Nanobody mutations at the surface of a 4Fe-4S domain protein

The target was a divergent 4Fe-4S mono-cluster domain-containing protein from Lactobacillales: MDNSKINNQAATDENLEQAGYRRYRGKEMDIYYNAQICEHAGECVRGNAAVWEVGRRPWILPDNGEKIDNQAIINRCPSGALKFIK

The starting binder was a nanobody: QVQLQESGGGLVQPGGSLRLSCAASGFTLSSGAMSWVRQAPGEGREWVSVILLRDGWTYYVDSVKGRFTIARDNVKNTLYLLMDSLKSDDTAVYYCAKLVYGFDPDEFSYWGQGTQVTVSS

Modelled complex:
């Protein structure tokens, strides 16, 4: 699934914010997450617990993983709850 | 209505075992995520374990790995926490939670009333 897109358009900070995504900032990339559409498929937490850690505040720390690896994990999200900007 | 009711807590000696139960109503244990969370007096909440209900993947905090097991029974619609080799540090109120908004501890979840586990010699 291409989670660098939303509604078949490239994801931007503006269209993700309007769609209800929360921004988790990193130095190399940001990860956007919409909890309301998350289906708990768990690709993130099983993909890299250092980036997506259960119970941590904040639970998403993008800098704990490499950008390319994070993007690959995000693209496995079946609901589109995770997004990134290319 | 989502409702969660924990049971099975009690007083146990170090090295003992307990099984906690969480009876669920208002949803089935077929998808989404559920967790056990504990809170000791004067401490914050700690996510002890999570289960992804669709495929059974589990997470455990390091302090309980190898000692605790999260499990479910879809027929009884009940979540369990099997606790072995209990230590005094495991003393806490244990809550069952149905995760609504991802894995963020600051987001809303449905919670039970809690069941007290006390490990003392």
């Amino acid at each position: 699934m291409d989670n660098s897109k939303i509604n078949n358009q490239a994801a931007t900070d503006e269209n993700l914010e309007q769609a209800g995504y929360r921004r988790y900032r990193g130095k190399e990339m940001d990860i956007y997450y919409n909890a309301q559409i998350c289906e708990h498929a768990g690709e993130c937490v099983r993909g890299n617990a250092a980036v997506w850690e259960v119970g941590r505040r904040p639970w998403i720390l993008p800098d704990n993983g490499e950008k390319i690896d994070n993007q690959a994990i995000i693209n496995r999200c079946p609901s589109g709850a995770l997004k990134f900007i290319k | 209505q989502v409702q969660l009711q924990e049971s099975g807590g009690g007083l146990v000696q170090p090295g003992g075992s307990l099984r906690l139960s969480c009876a669920a109503s208002g949803f089935t244990l077929s998808s989404g995520a559920m967790s056990w969370v504990r809170q000791a007096p004067g401490e914050g909440r700690e996510w002890v374990s999570v289960i992804l209900l669709r495929d059974g993947w589990t997470y455990y905090v390091d302090s309980v790995k190898g000692r605790f097991t999260i499990a479910r029974d879809n027929v009884k619609n009940t979540l369990y926490l099997l606790m072995d080799s209990l230590k005094s540090d495991d003393t806490a109120v244990y809550y069952c939670a149905k995760l609504v908004y991802g894995f963020d501890p600051d987001e809303f979840s449905y919670w039970g009333q809690g069941t007290q586990v006390t490990v003392s010699s």

The site consisted mostly of loops. The binder's CDR3 set Phe103 among target His40, Cys44, Val45, Val54 and Trp59, while its acidic residues paired with target Arg22 and Arg57. CDR2 and framework Trp47 covered target Val54, and CDR2 also reached target Arg46.

Numbering is sequential along each chain and follows no antibody scheme. All structures and binding outcomes here are computed predictions, with no affinity measurements behind them. Each variant was made from the best design so far, called the working design, and every mutation was in the binder.

The mutation p.Tyr101Phe was predicted to be neutral and was not kept. Either ring lay against target Ala35 and Gln36, suggesting that the hydroxyl added little in this arrangement.

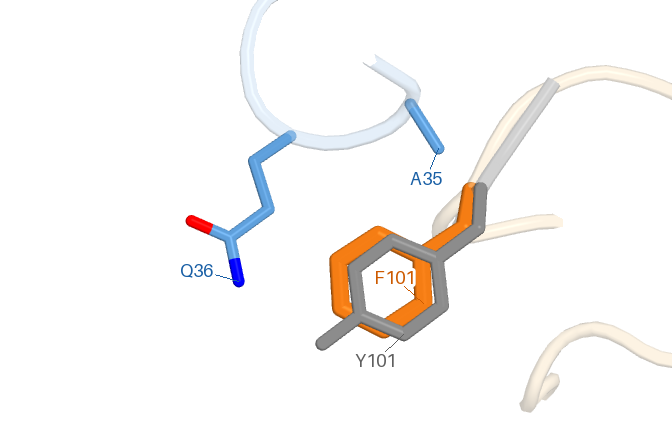
The mutation p.Tyr101Phe, old side chain gray and new orange, beside target Ala35 and Gln36 in blue. These views use one predicted model apiece and draw its polar contacts as dashes; the text goes by what most predictions agree on, which may be fewer bonds.

The variant p.Leu99Ile + p.Tyr101Phe + p.Phe103Tyr was a poorer predicted binder. Leu99 had grazed target His40, and both rings had rested on the target. Although the mutations were conservative, the variant could not be placed reliably, leaving the cause unresolved.

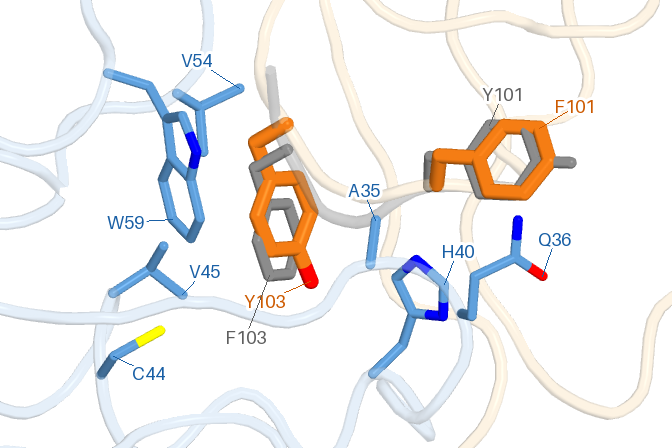
The mutations p.Phe103Tyr and p.Tyr101Phe with target Ala35, His40, Val54 and Trp59.

Combining p.Leu99Tyr + p.Tyr101Arg + p.Asp106Arg left predicted binding about unchanged, and the starting design stayed. Arg101 added a hydrogen bond to target Gln36, but Arg106 replaced a salt bridge to target Arg57 with a close approach of like charges. Binder Asp104 also lost its hydrogen bond to target Tyr24. Gains and losses may have cancelled.

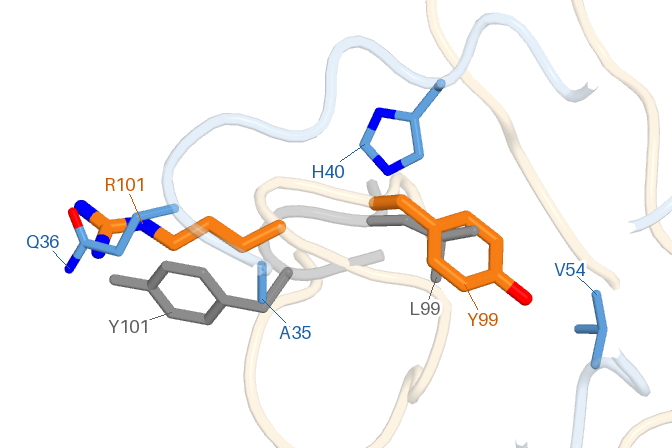
The mutations p.Tyr101Arg and p.Leu99Tyr with target Ala35, Gln36, His40 and Val54.

The variant p.Gly32His + p.Phe103Tyr + p.Asp104Asn was superior by the score and became the working design. In CDR1, where glycine had scarcely reached the target, His32 hydrogen-bonded to target His40 and the backbones of Cys38 and Glu39. Tyr103 retained the ring's packing and added hydrogen bonds to the target backbone at Gly42 and Gly55, the latter through its own backbone.

Asn104 gave up aspartate's bonds to target Arg22 and Tyr24 for one to the backbone of target Arg56, and binder Tyr101 took over the vacated partners. Loops often expose backbone groups that suit such polar side chains, but no single mutation could be credited.

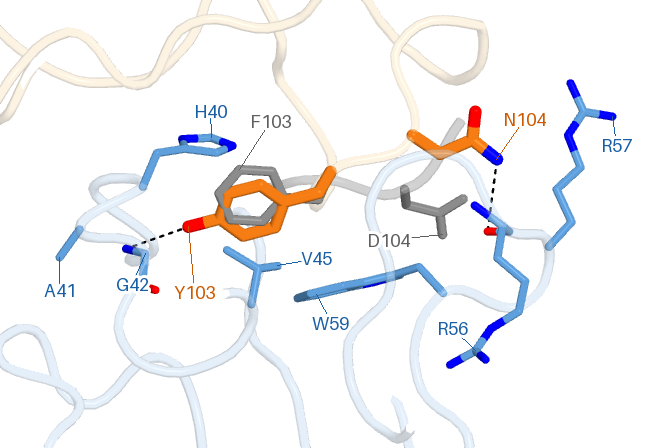
The mutations p.Phe103Tyr and p.Asp104Asn with target His40, Gly42, Arg56 and Trp59.

Together, p.Tyr103Glu + p.Asn104His + p.Glu107Leu were predicted to weaken binding greatly. No dependable complex emerged. Putting a carboxylate in the largely nonpolar surroundings of Tyr103 was plausibly costly, as was removing the salt bridge Glu107 now made with target Arg57.

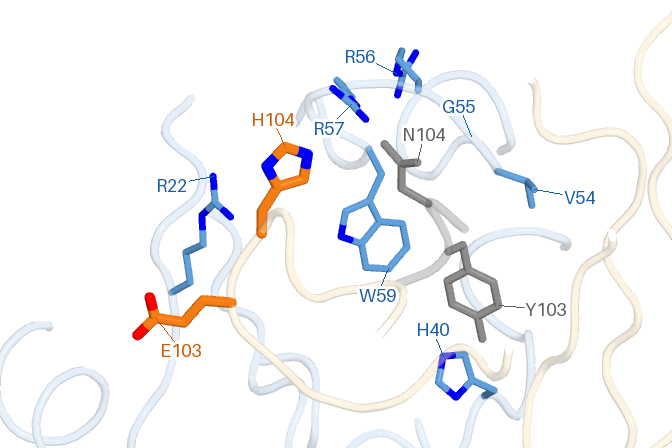
The mutations p.Tyr103Glu and p.Asn104His, overlaid on the earlier pose, with target His40, Arg56 and Trp59.

On its own, p.Val100Met was predicted to be strongly deleterious. Valine had only brushed target Ala35 and His40, and the variant's position was uncertain. The short, branched side chain may have helped shape CDR3.

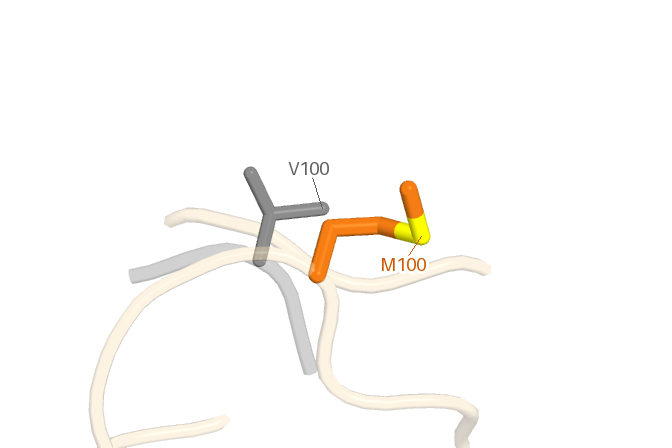
The mutation p.Val100Met, with no target residue near enough to draw.

At the same position, p.Val100Lys was far inferior by the score, again without a reliable placement. Long side chains fared badly whether neutral or charged, which suggested a constraint on shape.

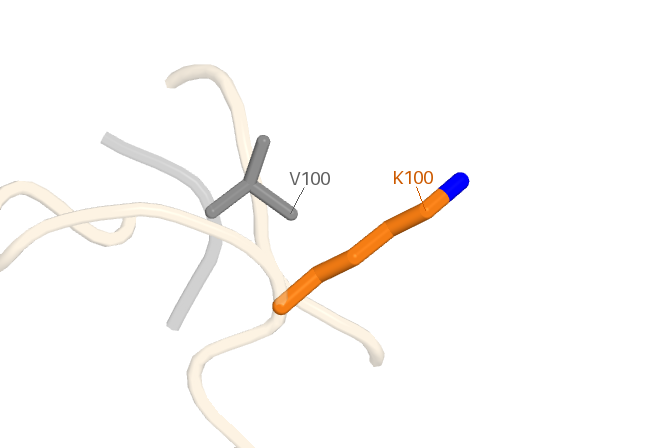
The mutation p.Val100Lys, with no target residue within drawing range.

The variant p.Trp57Arg + p.Leu99Tyr + p.Gly102Asp was a much poorer predicted binder. Its geometry was unresolved. Trp57 had leaned on target Arg46, where another arginine might be repelled, and aspartate might have crowded the backbone hydrogen bonds from Gly102 to target Tyr33 and His40.

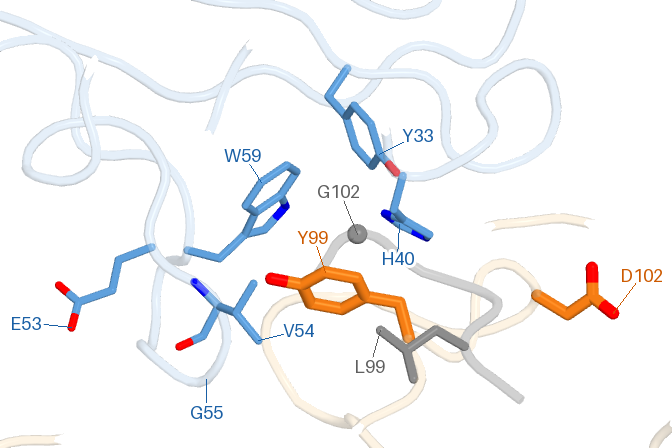
The mutations p.Leu99Tyr and p.Gly102Asp with target Tyr33, His40, Val54 and Trp59.

In CDR2, p.Arg54Lys was predicted to weaken binding sharply. Arginine had skimmed target Ala41 and Pro78, whereas lysine just reached target Glu39. Binder His32, Tyr101 and Tyr103 lost packing against target Glu39, Tyr33 and Cys44, respectively. The charge was preserved, so the cost may have come from these indirect shifts.

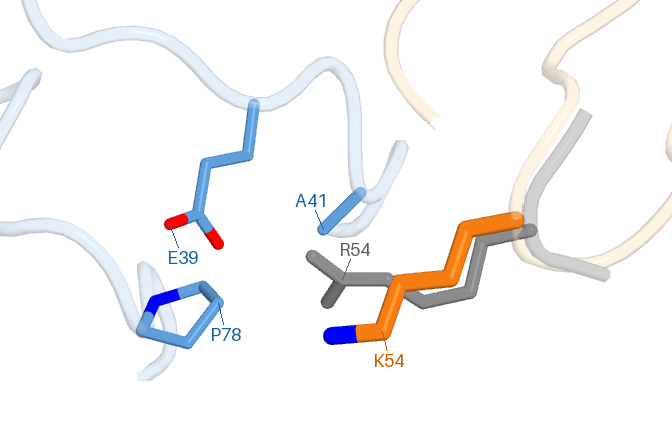
The mutation p.Arg54Lys with target Glu39, Ala41 and Pro78.

With p.Tyr103Asn, the design was far inferior by the score. It had no convincing bound arrangement. A small amide probably could not fill the space the ring had occupied among target His40, Val54 and Trp59.

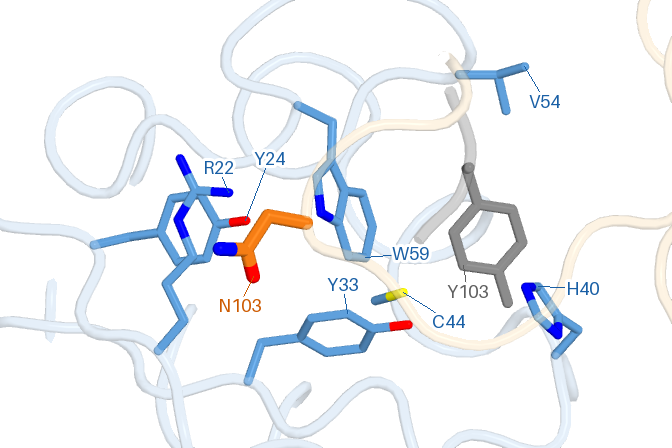
The mutation p.Tyr103Asn, overlaid on the earlier pose, with target His40, Cys44, Val54 and Trp59.

The combination p.Arg54Lys + p.Tyr101His + p.Tyr103Val was predicted to be highly deleterious, and its contacts could not be established. It removed both the central ring and the tyrosine bonded to target Arg22 and Tyr24. However, the lysine had been damaging alone, so the other mutations could not be judged separately.

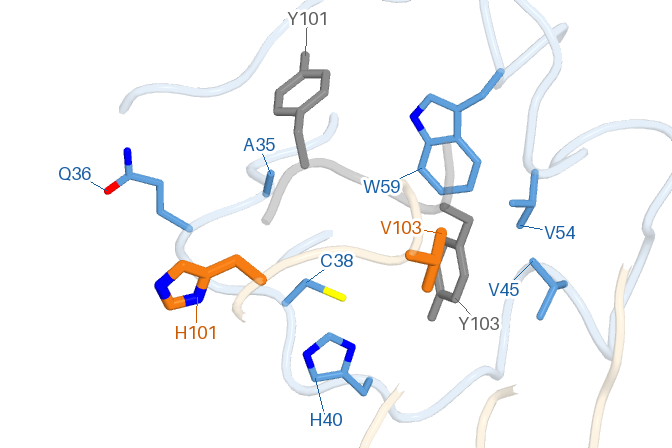
The mutations p.Tyr103Val and p.Tyr101His with target Ala35, His40, Val54 and Trp59.

The single mutation p.Tyr103Leu gave a much poorer predicted binder, with no trustworthy model of the complex. Hydrophobicity alone was apparently insufficient near target His40 and Trp59, where the flat rings of phenylalanine and tyrosine had both fitted.

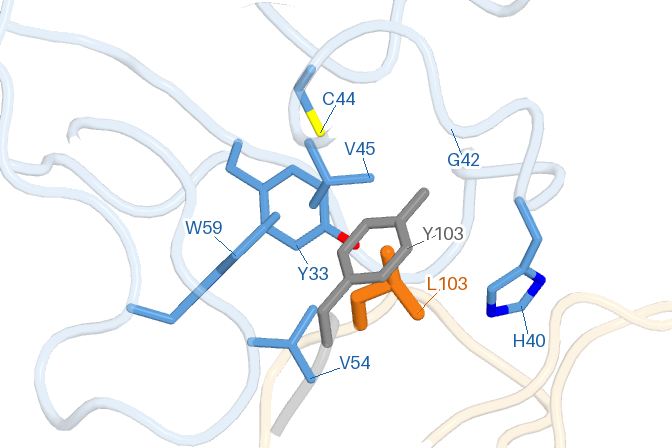
The mutation p.Tyr103Leu with target His40, Gly42, Val45 and Trp59.

Predicted binding weakened greatly with p.Asp55Ala + p.Tyr59Thr + p.Leu99Lys. The mutations removed a salt bridge to target Arg46, took a ring away from target Val54 and introduced a charge near target His40. Any of these could have mattered, since the new interface was undetermined.

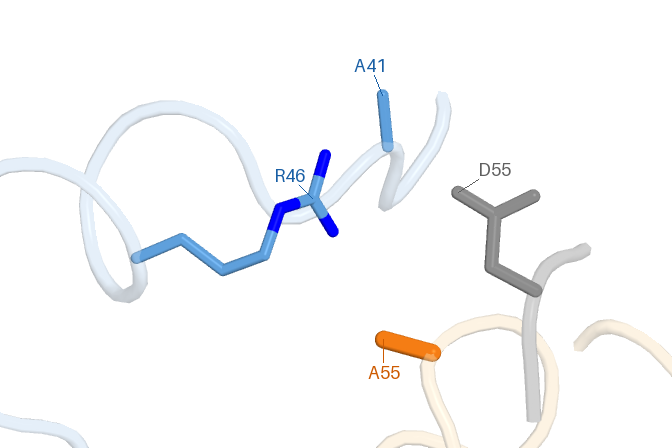
The mutation p.Asp55Ala with target Ala41 and Arg46.

The variant p.Gly102Leu was far inferior by the score and could not be positioned with confidence. Glycine's backbone had bonded to target Tyr33 and His40, a close approach that probably left no room for leucine or the earlier aspartate.

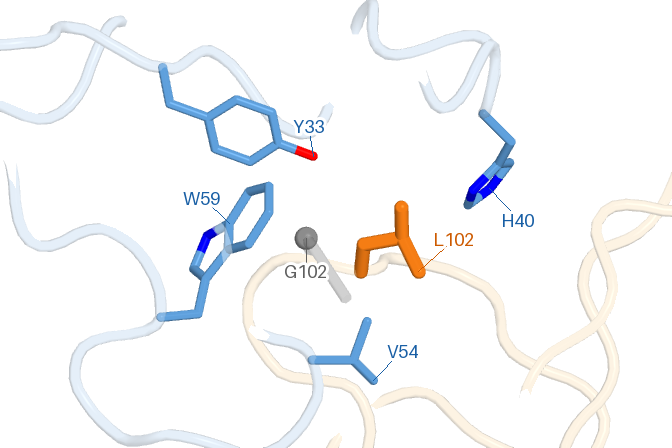
The mutation p.Gly102Leu with target Tyr33, His40, Val54 and Trp59.

On its own, p.Leu99Ile was predicted to strengthen binding greatly and entered the working design. Both isomers only grazed target His40, although binder Tyr103 gained packing against target Gly42. That hardly explained so large an effect; branching nearer the backbone may have steadied CDR3. The same mutation had appeared in an inferior combination earlier, so a group's outcome need not apply to each member.

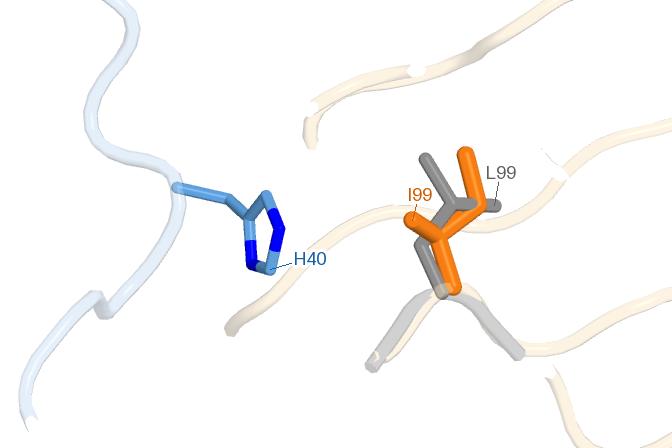
The mutation p.Leu99Ile with target His40.

The variant p.His32Ile + p.Asn104Thr + p.Glu107Phe was a far poorer predicted binder. Ile32 lost the hydrogen bonds to target Glu39 and His40, Thr104 bonded to the target backbone at Gly55 instead of Arg56, and Phe107 lost a marginal contact with target Arg57. A new salt bridge from binder Arg54 to target Glu39 apparently did not compensate.

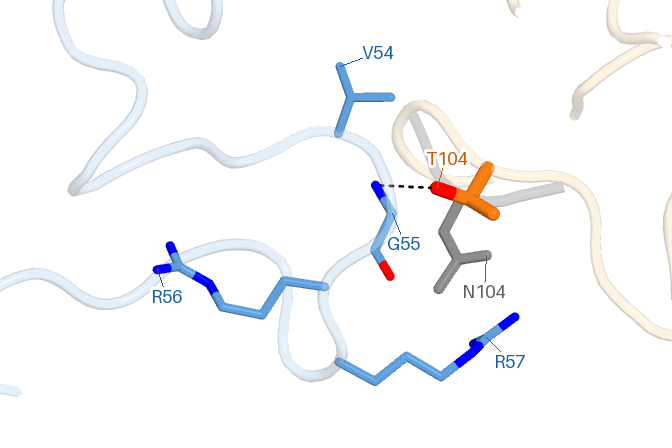
The mutation p.Asn104Thr with target Val54, Gly55, Arg56 and Arg57.

In CDR1, p.His32Trp was predicted to be strongly deleterious. No reliable binding mode was found. The larger ring may not have fitted where histidine had packed against target Glu39 and bonded to target His40.

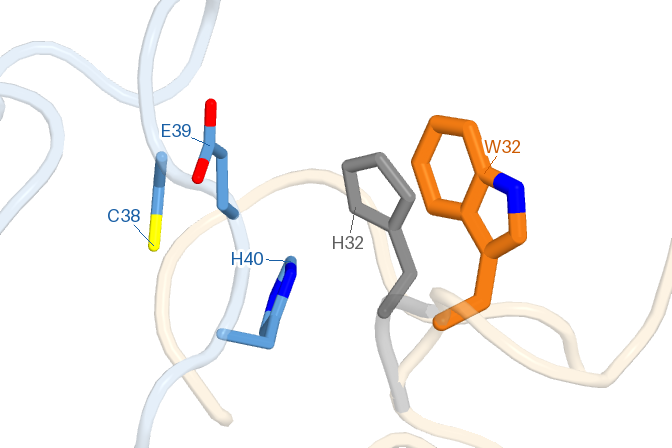
The mutation p.His32Trp with target Cys38, Glu39 and His40.

The combination p.Arg54Lys + p.Ile99Tyr + p.Tyr101Phe was far inferior by the score, with its placement uncertain. The hydroxyl of Tyr101, dispensable at the start, now had hydrogen-bond partners in target Arg22 and Tyr24. Its removal may have hurt, but so may the lysine or the loss of isoleucine.

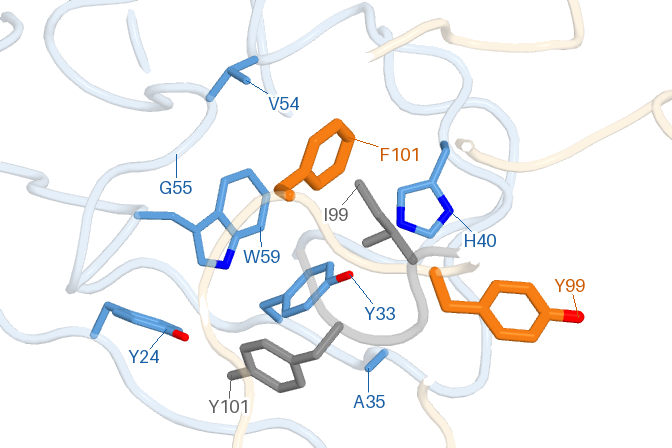
The mutations p.Tyr101Phe and p.Ile99Tyr, overlaid on the earlier pose, with target Tyr24, Tyr33, Ala35 and His40.

The best design carried p.Gly32His + p.Leu99Ile + p.Phe103Tyr + p.Asp104Asn and was far superior to the start by the score, with a moderately confident predicted interface: QVQLQESGGGLVQPGGSLRLSCAASGFTLSSHAMSWVRQAPGEGREWVSVILLRDGWTYYVDSVKGRFTIARDNVKNTLYLLMDSLKSDDTAVYYCAKIVYGYNPDEFSYWGQGTQVTVSS

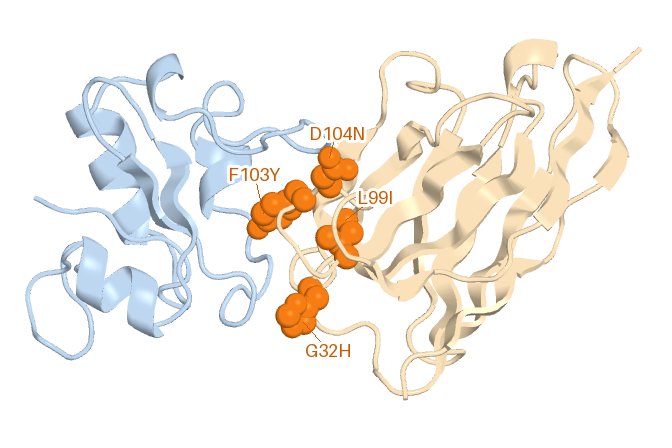
The final complex, target pale blue and binder pale orange, with side chains changed from the start as orange spheres.

Against this target, the predictions favored an aromatic ring at binder position 103, set among target His40, Cys44, Val45, Val54 and Trp59, with tyrosine also bonding to the backbone of target Gly42. Beside it they favored Gly102 for a close backbone approach and Tyr101 to reach target Arg22 and Tyr24. Binder His32 and Asn104 supplied hydrogen bonds to the target's loops, although their benefit was seen together with Tyr103. Binder Trp47, Val50 and Tyr59 gave nonpolar cover to target Val54, and Trp57 to target Arg46.

The predictions also favored binder Ile99, Val100 and Arg54, despite their slight contact with the target. They argued against nonaromatic residues at binder position 103, bulk at 102, long side chains at 100, tryptophan at 32 and even the conservative lysine at 54.